# Substitutions in a nanobody against a phosphotransferase family protein

The target was a phosphotransferase enzyme family protein from Comamonadaceae.

Target sequence: MLPRDSAAHAPKLIDWDGWHLGVGVWDLAYMMAVQWDRGVRQRFEMPLLDRYHAALAASGVTGYSREALQEDYRLAVLMHMRTPIARFARTMSAYVWWPQLTRIQHAVEDLRCLDLLA

Starting nanobody, numbered sequentially along its chain: QVQLVESGGGLVQAGGSLRLSCAASGFPLSIAISAWYRQAPGKEREWVAAIFAVGGTTKYADSVKGRFTISRDNAKNTVYLQMNSLKPEDTAVYYCYVLGLTEYWGQGTQVTVSA

Predicted structure:
């Protein structure tokens, strides 16, 4: 069961030591690219991916490079365009889906995600 | 059900212009990312241009900057690619791409630029 509001407060609420296990790339992209402000994401995005990769290695995952993680993260960011759009389709408040659409769009731009489909 | 209909391709001399259109039905382009990709014979597909939902921000591949312009008409639910100063290396099949609830691809339209 995912916490509904904990990702909106990720830099303040999530213990960095507890974040390395059980979190997938899809969940990282949701937390950082959909829920965080652009400036917060840009500041912490790469260090958090570095920590996540180190945690995978420490838990016994091998053969998964940091570069492969980067590509998987960028793809997850691109595909999260659907997340705020699905909230629009369900007639949710613009206070929810419009900021999320803006954040994910900026992440797709910043990470050059459209090049992945080339 | 989402459908994309591309048009505007054809044969043109180098230095000429073409305008590609991608008309969408079943989903509003105003909340989607719309893009153009192209694939020349024997080459991998490459990204050409995109127009984003919020603010209508546009981005271009370096090879087409200053020559191509992407735009969107929300009332007609159509995205355009204006291609000016065409070169033989622009010869390719051009594909419309829309990212909404899922990703959608057009069937492609041929652009051929003769020397």
């Amino acid at each position: 069961m995912l916490p509904r509001d904990s990702a909106a407060h990720a830099p303040k609420l999530i213990d960095w030591d507890g974040w390395h296990l059980g979190v997938g790339v899809w969940d990282l992209a949701y937390m950082m690219a959909v829920q965080w402000d652009r400036g917060v994401r840009q500041r912490f995005e790469m260090p958090l991916l570095d920590r996540y990769h180190a945690a995978l290695a420490a838990s016994g995952v091998t053969g998964y490079s940091r570069e492969a993680l980067q590509e998987d993260y960028r793809l997850a960011v691109l595909m999260h365009m659907r997340t705020p759009i699905a909230r629009f389709a369900r007639t949710m408040s613009a206070y929810v889906w419009w900021p999320q659409l803006t954040r994910i769009q900026h992440a797709v731009e910043d990470l050059r995600c459209l090049d992945l489909l080339a | 059900q989402v459908q994309l209909v591309e048009s505007g391709g054809g044969l043109v001399q180098a230095g000429g212009s073409l305008r590609l259109s991608c008309a969408a039905s079943g989903f509003p382009l105003s909340i989607a990312i719309s893009a153009w990709y192209r694939q020349a014979p024997g080459k991998e597909r490459e990204w050409v241009a995109a127009i984003f939902a919020v603010g209508g921000t546009t981005k271009y591949a370096d090879s087409v900057k200053g020559r191509f312009t992407i735009s969107r008409d929300n009332a007609k639910n159509t995205v355009y690619l204006q291609m000016n100063s065409l070169k033989p290396e622009d010869t390719a099949v051009y594909y419309c791409y829309v990212l909404g609830l899922t990703e959608y691809w057009g069937q492609g339209t041929q652009v051929t630029v003769s020397a």

Every structure and every effect on binding described here came from computation, not from an experiment.

## V54H

Predicted binding by the V54H candidate fell far behind that of the starting design, which served as the template. In CDR2, V54 had nestled among target W98, L101, T102 and Q105, with its backbone hydrogen-bonded to Q105. With histidine there, the nanobody could not be placed reliably, suggesting that this niche suited a compact, nonpolar side chain.

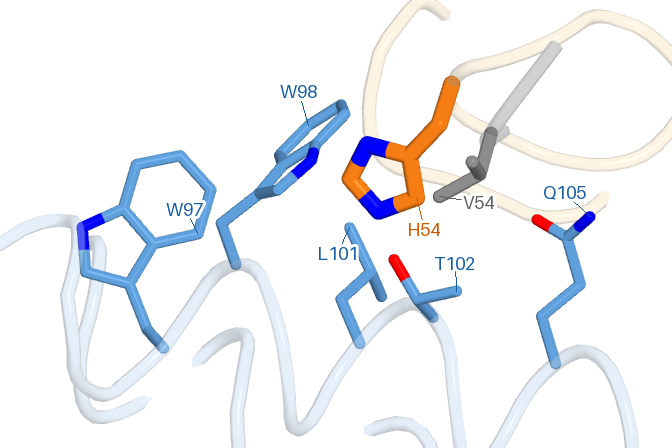
V54H is overlaid on the template's pose, with the old side chain gray, the new one orange and target W97, W98, L101, T102 and Q105 blue. Throughout, dashed lines are the polar contacts of just the one model drawn; the discussion ignores those that don't recur across predictions.

## I31L

The substitution was I31L in CDR1, and the modelled hold on the target was neither tighter nor looser. Leucine lay against target F88 as isoleucine had, consistent with their similar size and hydrophobicity. The template kept I31.

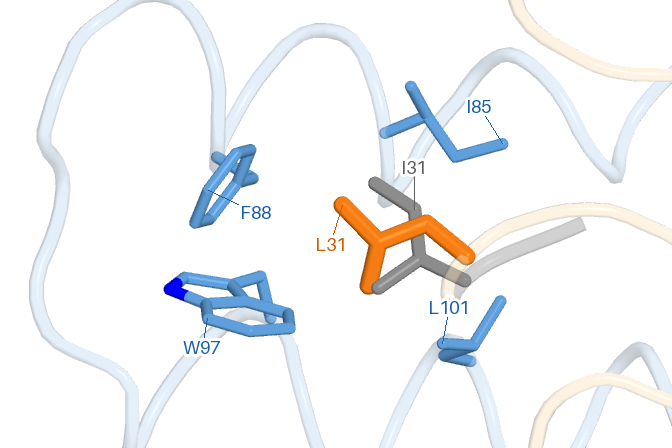
I31L is shown with target I85, F88, W97 and L101.

## G100D and E103D

G100D with E103D, both in CDR3, made a worse predicted binder. Position 100 still only grazed the target, while D103 formed a salt bridge with target R82, and binder K59 formed another with target E109. These apparently favorable contacts did not explain the decline, and the pair was dropped.

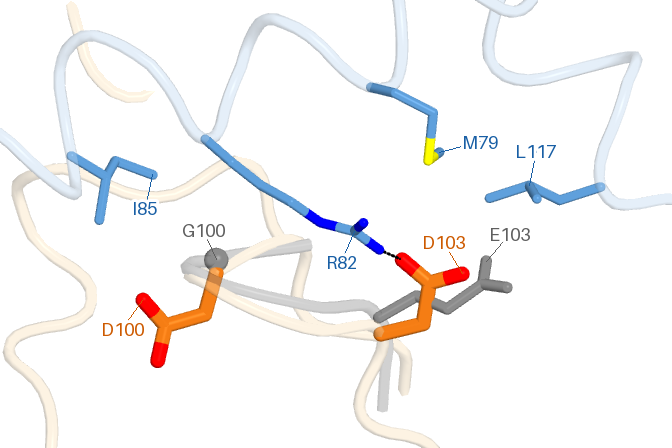
G100D and E103D are shown with target M79, R82, I85 and L117.

## F52R

With F52R in place in CDR2, predicted binding fell sharply. The phenyl ring had rested on target Q105, V108 and E109, whereas the arginine candidate had no dependable bound arrangement. Although target E109 offered an opposite charge, a flexible cation was probably a poor replacement for the ring. F52 stayed.

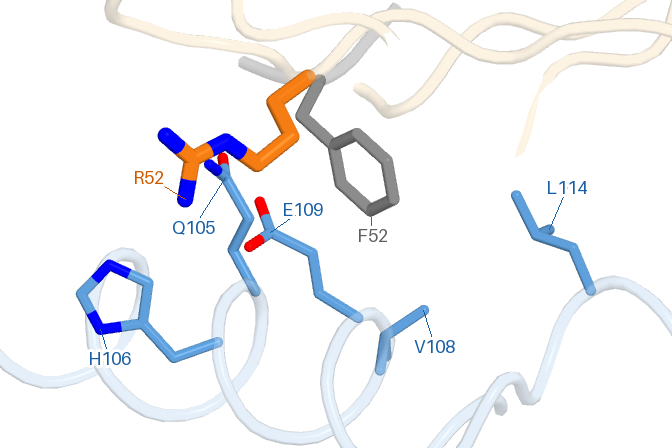
F52R is overlaid on the template's pose beside target Q105, V108, E109 and L114.

## L99W

The computed affinity conferred by L99W in CDR3 trailed that of the template. Tryptophan kept leucine's contacts with target L78 and M81, reached M79 and hydrogen-bonded to the L78 backbone. Elsewhere, binder K59 gained a salt bridge with target E109, but binder W105 lost target L117. The extra bulk may have disturbed the surrounding fit, and L99 was retained.

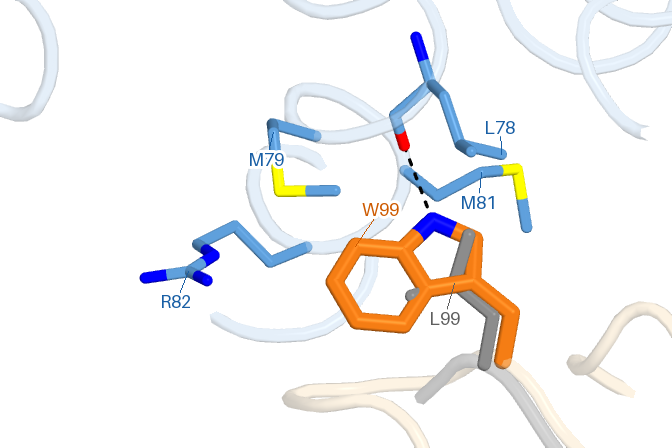
L99W is shown with target L78, M79, M81 and R82.

## T57F

T57F in the binder's CDR2 was predicted to weaken binding greatly. Threonine had only brushed target Q105 and E109, yet phenylalanine left no credible complex and was discarded. A large hydrophobic ring may have been hard to accommodate beside these polar residues.

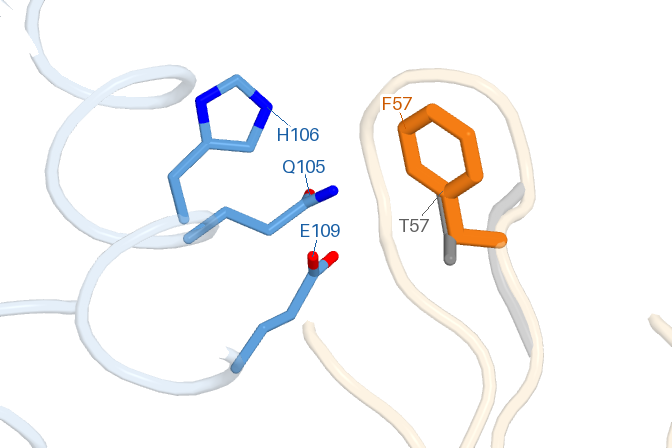
T57F is overlaid on the template's pose beside target Q105, H106 and E109.

## G100D

Predicted binding by the candidate carrying only G100D resembled that of the template, which remained in use. Aspartate skimmed target R82 and I85 much as glycine had, and binder P28 picked up contact with target F88. By inference, the earlier pair had suffered from E103D, either by itself or in combination with G100D.

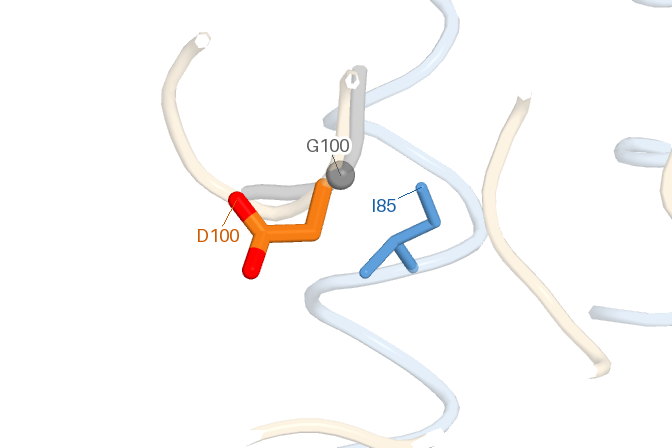
G100D is shown with target I85.

## I33A

The substitution was I33A in CDR1, and the modelled hold became far looser. Isoleucine had spanned target M81, V108 and L114, and with alanine no trustworthy pose emerged. A methyl group was presumably too short to cover this hydrophobic patch. The template kept I33.

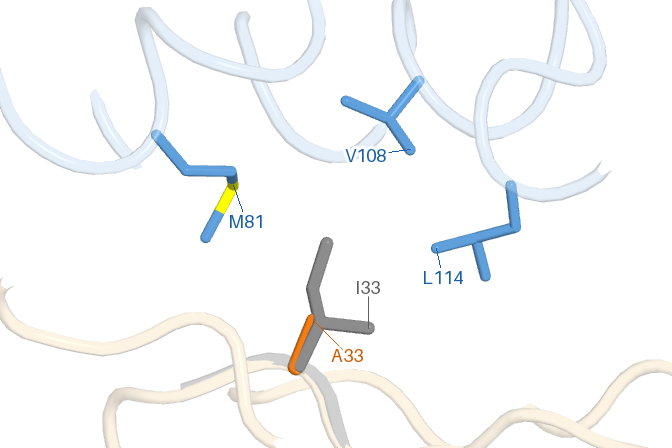
I33A is overlaid on the template's pose beside target M81, V108 and L114.

## G100H

G100H in CDR3 brought essentially no change in predicted binding and was not adopted. Histidine settled against target I85, which glycine had scarcely reached, but binder F27 lost that same residue and binder I33 lost target V108. The gain and losses may have cancelled.

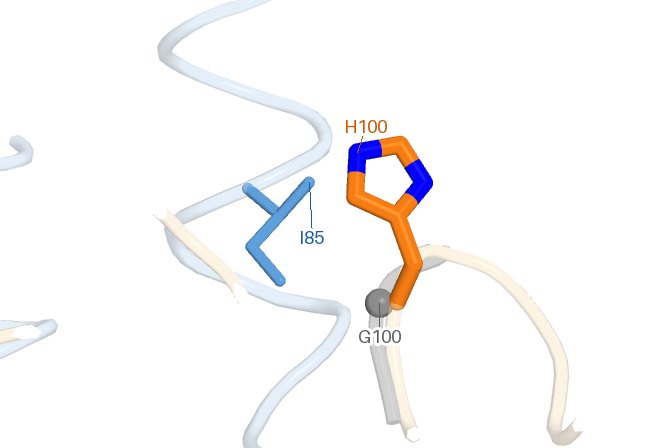
G100H is shown with target I85.

## F27Y and L99F

With F27Y in CDR1 and L99F in CDR3, predicted binding fell, and neither was kept. Position 27 retained only a glancing contact with target I85, and binder I31 lost target F88. F99 added target M79 to leucine's contacts with L78 and M81. The result echoed L99W, although the two substitutions' effects could not be separated.

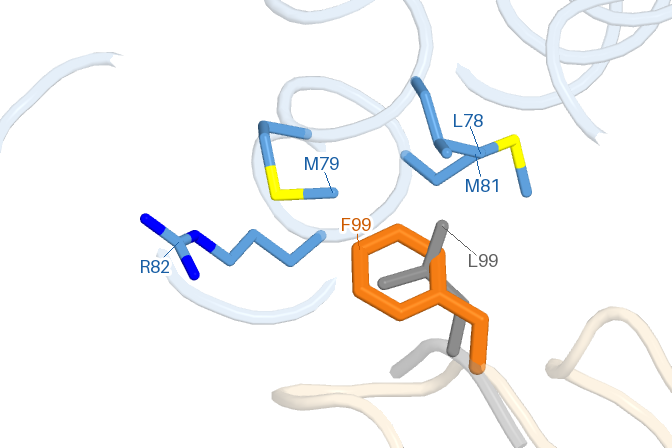
L99F is shown with target L78, M79, M81 and R82.

## F27K and I31W

The expected affinity conferred by F27K and I31W, both in CDR1, roughly equalled that of the template. Lysine gave up the contact with target I85, while tryptophan exchanged target F88 for W98 and L101. Binder L99 gained target M79, and binder I33 lost target V108. This part of CDR1 seemed able to trade contacts at little cost, but the template was unchanged.

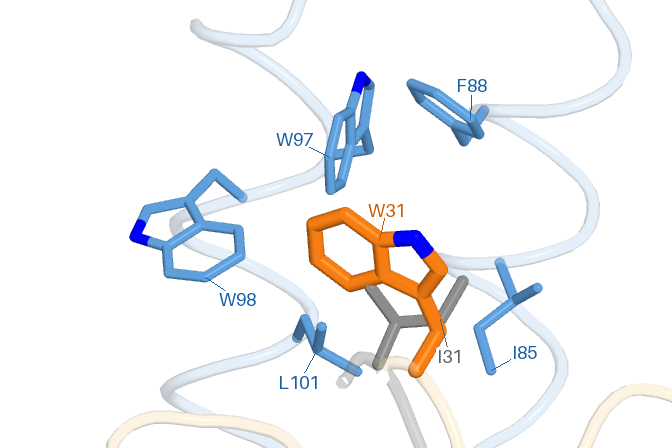
I31W is shown with target I85, F88, W97, W98 and L101.

## T57N and L101I

T57N in the binder's CDR2 and L101I in its CDR3 left predicted binding about as it was. Asparagine turned a marginal contact with target E109 into a hydrogen bond, while isoleucine kept target I85 but lost A86. Both substitutions broadly preserved side-chain character, which may explain the tolerance. Neither was carried forward.

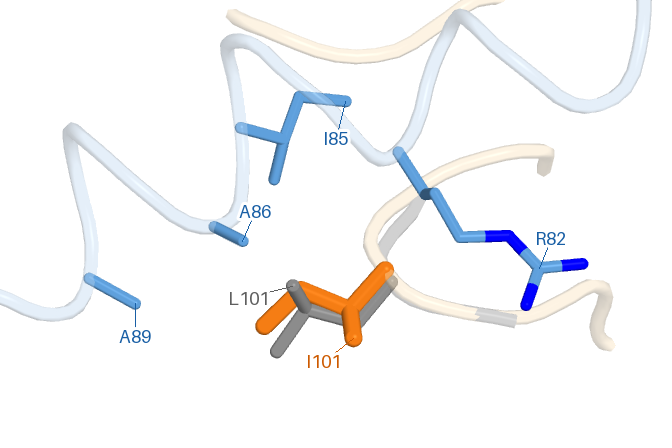
The binder's L101I is shown with target R82, I85, A86 and A89.

## F27V and L101F

Modelled binding by the candidate with F27V in CDR1 and L101F in CDR3 was close to that of the template. Valine made no lasting contact where F27 had met target I85, and binder F101 held I85 but not A86. The ring at position 27 again appeared dispensable, though the template stood.

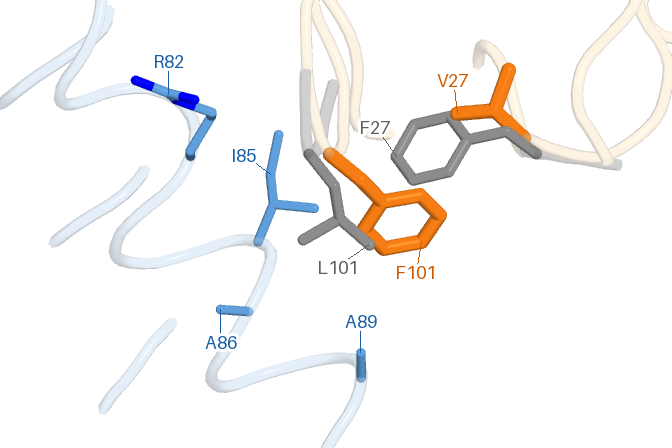
The binder's L101F and F27V are shown with target R82, I85, A86 and A89.

## F52I

The substitution was F52I in CDR2, and the predicted hold was looser. Isoleucine kept target Q105 and V108 but lost E109, and the nanobody shifted. Binder P28 gained target F88, and binder I31 gained target I85 and L101. However, binder I33 lost target V108, and framework Y37 lost both its hydrogen bond to the target L114 backbone and its contact with L117. The ring at position 52, which was retained, apparently helped to orient the whole binder.

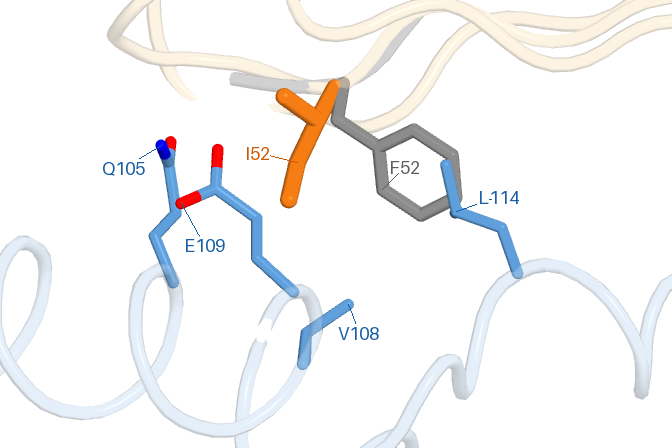
F52I is shown with target Q105, V108, E109 and L114, with the template overlaid on the candidate's pose.

## T57P and L101I

T57P in CDR2 with L101I in CDR3 made a far worse predicted binder, and the pair was discarded. T57 had lain at the fringe of target Q105 and E109, and binder L101 against target I85 and A86, but the new complex was too uncertain to interpret. Because L101I had been tolerated alongside T57N, proline was the likelier cause, perhaps through its constraint on the backbone.

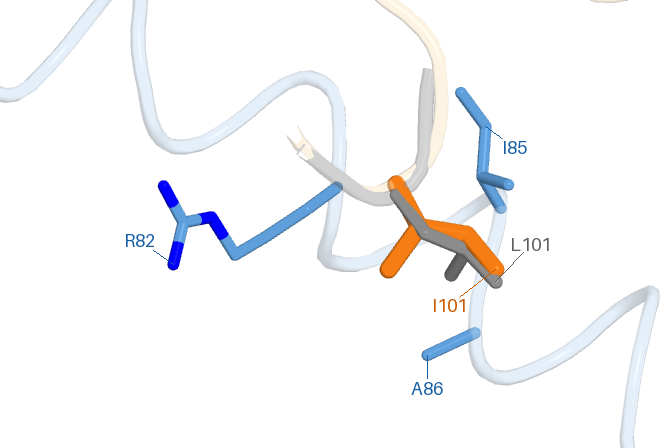
The binder's L101I is overlaid on the template's pose beside target R82, I85 and A86.

## F52Y and T102G

With F52Y in CDR2 and T102G in CDR3, predicted binding rose, and this candidate became the template. Tyrosine preserved the ring's contacts with target Q105, V108 and E109 while bringing a hydroxyl to a partly polar surface. Binder T102 had made no consistent contact, and glycine only grazed target R82, though it may have let the loop relax. The contacts did not explain the gain, and neither substitution could be credited alone.

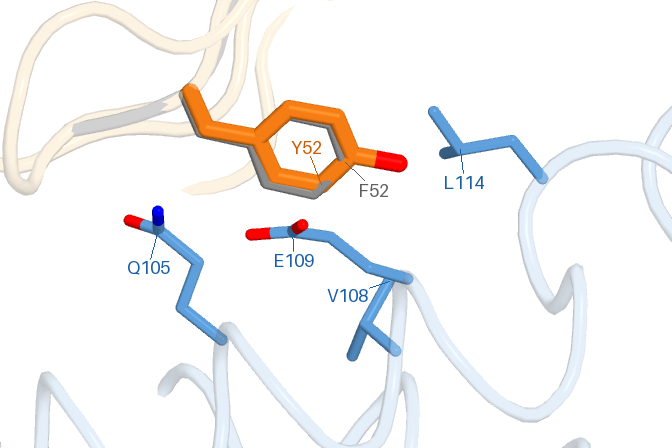
F52Y is shown with target Q105, V108, E109 and L114.

## A53P

The computed affinity conferred by A53P in CDR2 exceeded that of the new template, and the substitution was carried forward. Alanine's backbone had hydrogen-bonded to target Q105, whereas proline pressed its ring against target L101 and Q105. Binder K59 gained packing against target E109, while target R82 gained contact with binder L99 and a hydrogen bond to the backbone of binder L101. Binder I33 lost target V108. Added nonpolar contact and a stiffer loop plausibly outweighed the losses.

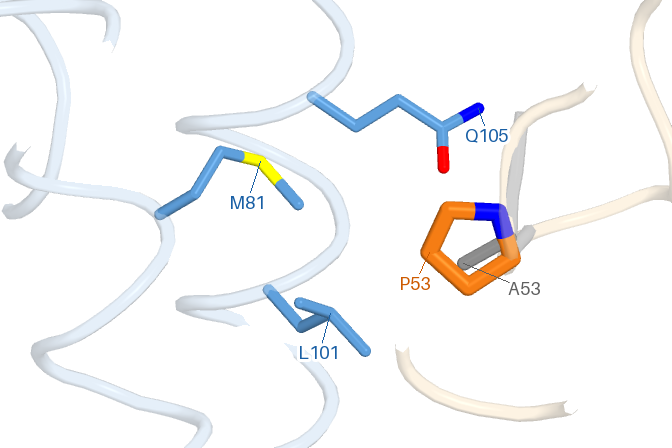
A53P is shown with target M81, L101 and Q105.

## Y52S and Y97S

Y52S in the binder's CDR2 and Y97S in its CDR3 were predicted to weaken binding severely and were rejected. Y52 had covered target Q105, V108 and E109, and Y97 had leaned on target L117. With serines, no convincing placement remained, probably because so much packing surface was gone, although each position's share was unknown.

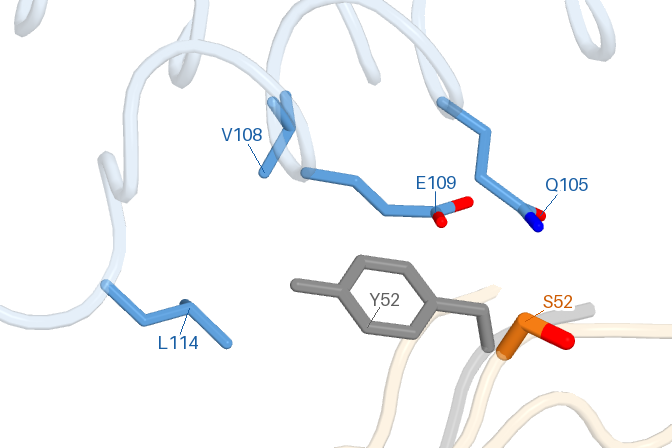
Y52S is overlaid on the template's pose beside target Q105, V108, E109 and L114.

## The resulting design and the target's preferences

The best design carried F52Y, A53P and T102G, and its predicted binding was far better than that of the start, with a confidently modelled interface.

Final sequence: QVQLVESGGGLVQAGGSLRLSCAASGFPLSIAISAWYRQAPGKEREWVAAIYPVGGTTKYADSVKGRFTISRDNAKNTVYLQMNSLKPEDTAVYYCYVLGLGEYWGQGTQVTVSA

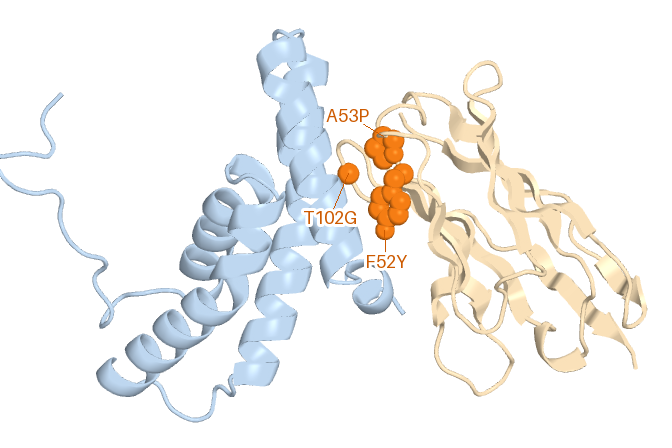
The whole complex is shown with the target pale blue, the binder pale orange and the F52Y, A53P and T102G positions as orange spheres.

The predictions favored closely fitted, largely nonpolar coverage of the target's helices. In CDR2, they favored an aromatic ring at 52 over target Q105, V108 and E109, proline at 53 against target L101 and Q105, and compact valine at 54 beside target W98 and T102. They also favored isoleucine's reach at binder position 33, against target M81 and L114, and leucine over a bulkier ring at 99, against target L78 and M81. Glycine at 102 was supported only together with Y52.

Other contacts completed the modelled interface. Framework Y37 and R45 hydrogen-bonded to the target backbone at L114 and L117, binder Y97 and W105 lay against target L117, and binder K59 paired with target E109, though none was varied alone. Binder positions 27, 31, 100 and 101 accepted some replacements without benefit.

The predictions argued against arginine or isoleucine at 52, histidine at 54, alanine at 33, tryptophan at 99, and phenylalanine or probably proline at 57. They also disfavored serines at 52 and 97 together, and aspartates at 100 and 103 together. An added salt bridge or hydrogen bond did not reliably improve predicted binding, and the candidates that advanced kept the central hydrophobic packing largely intact.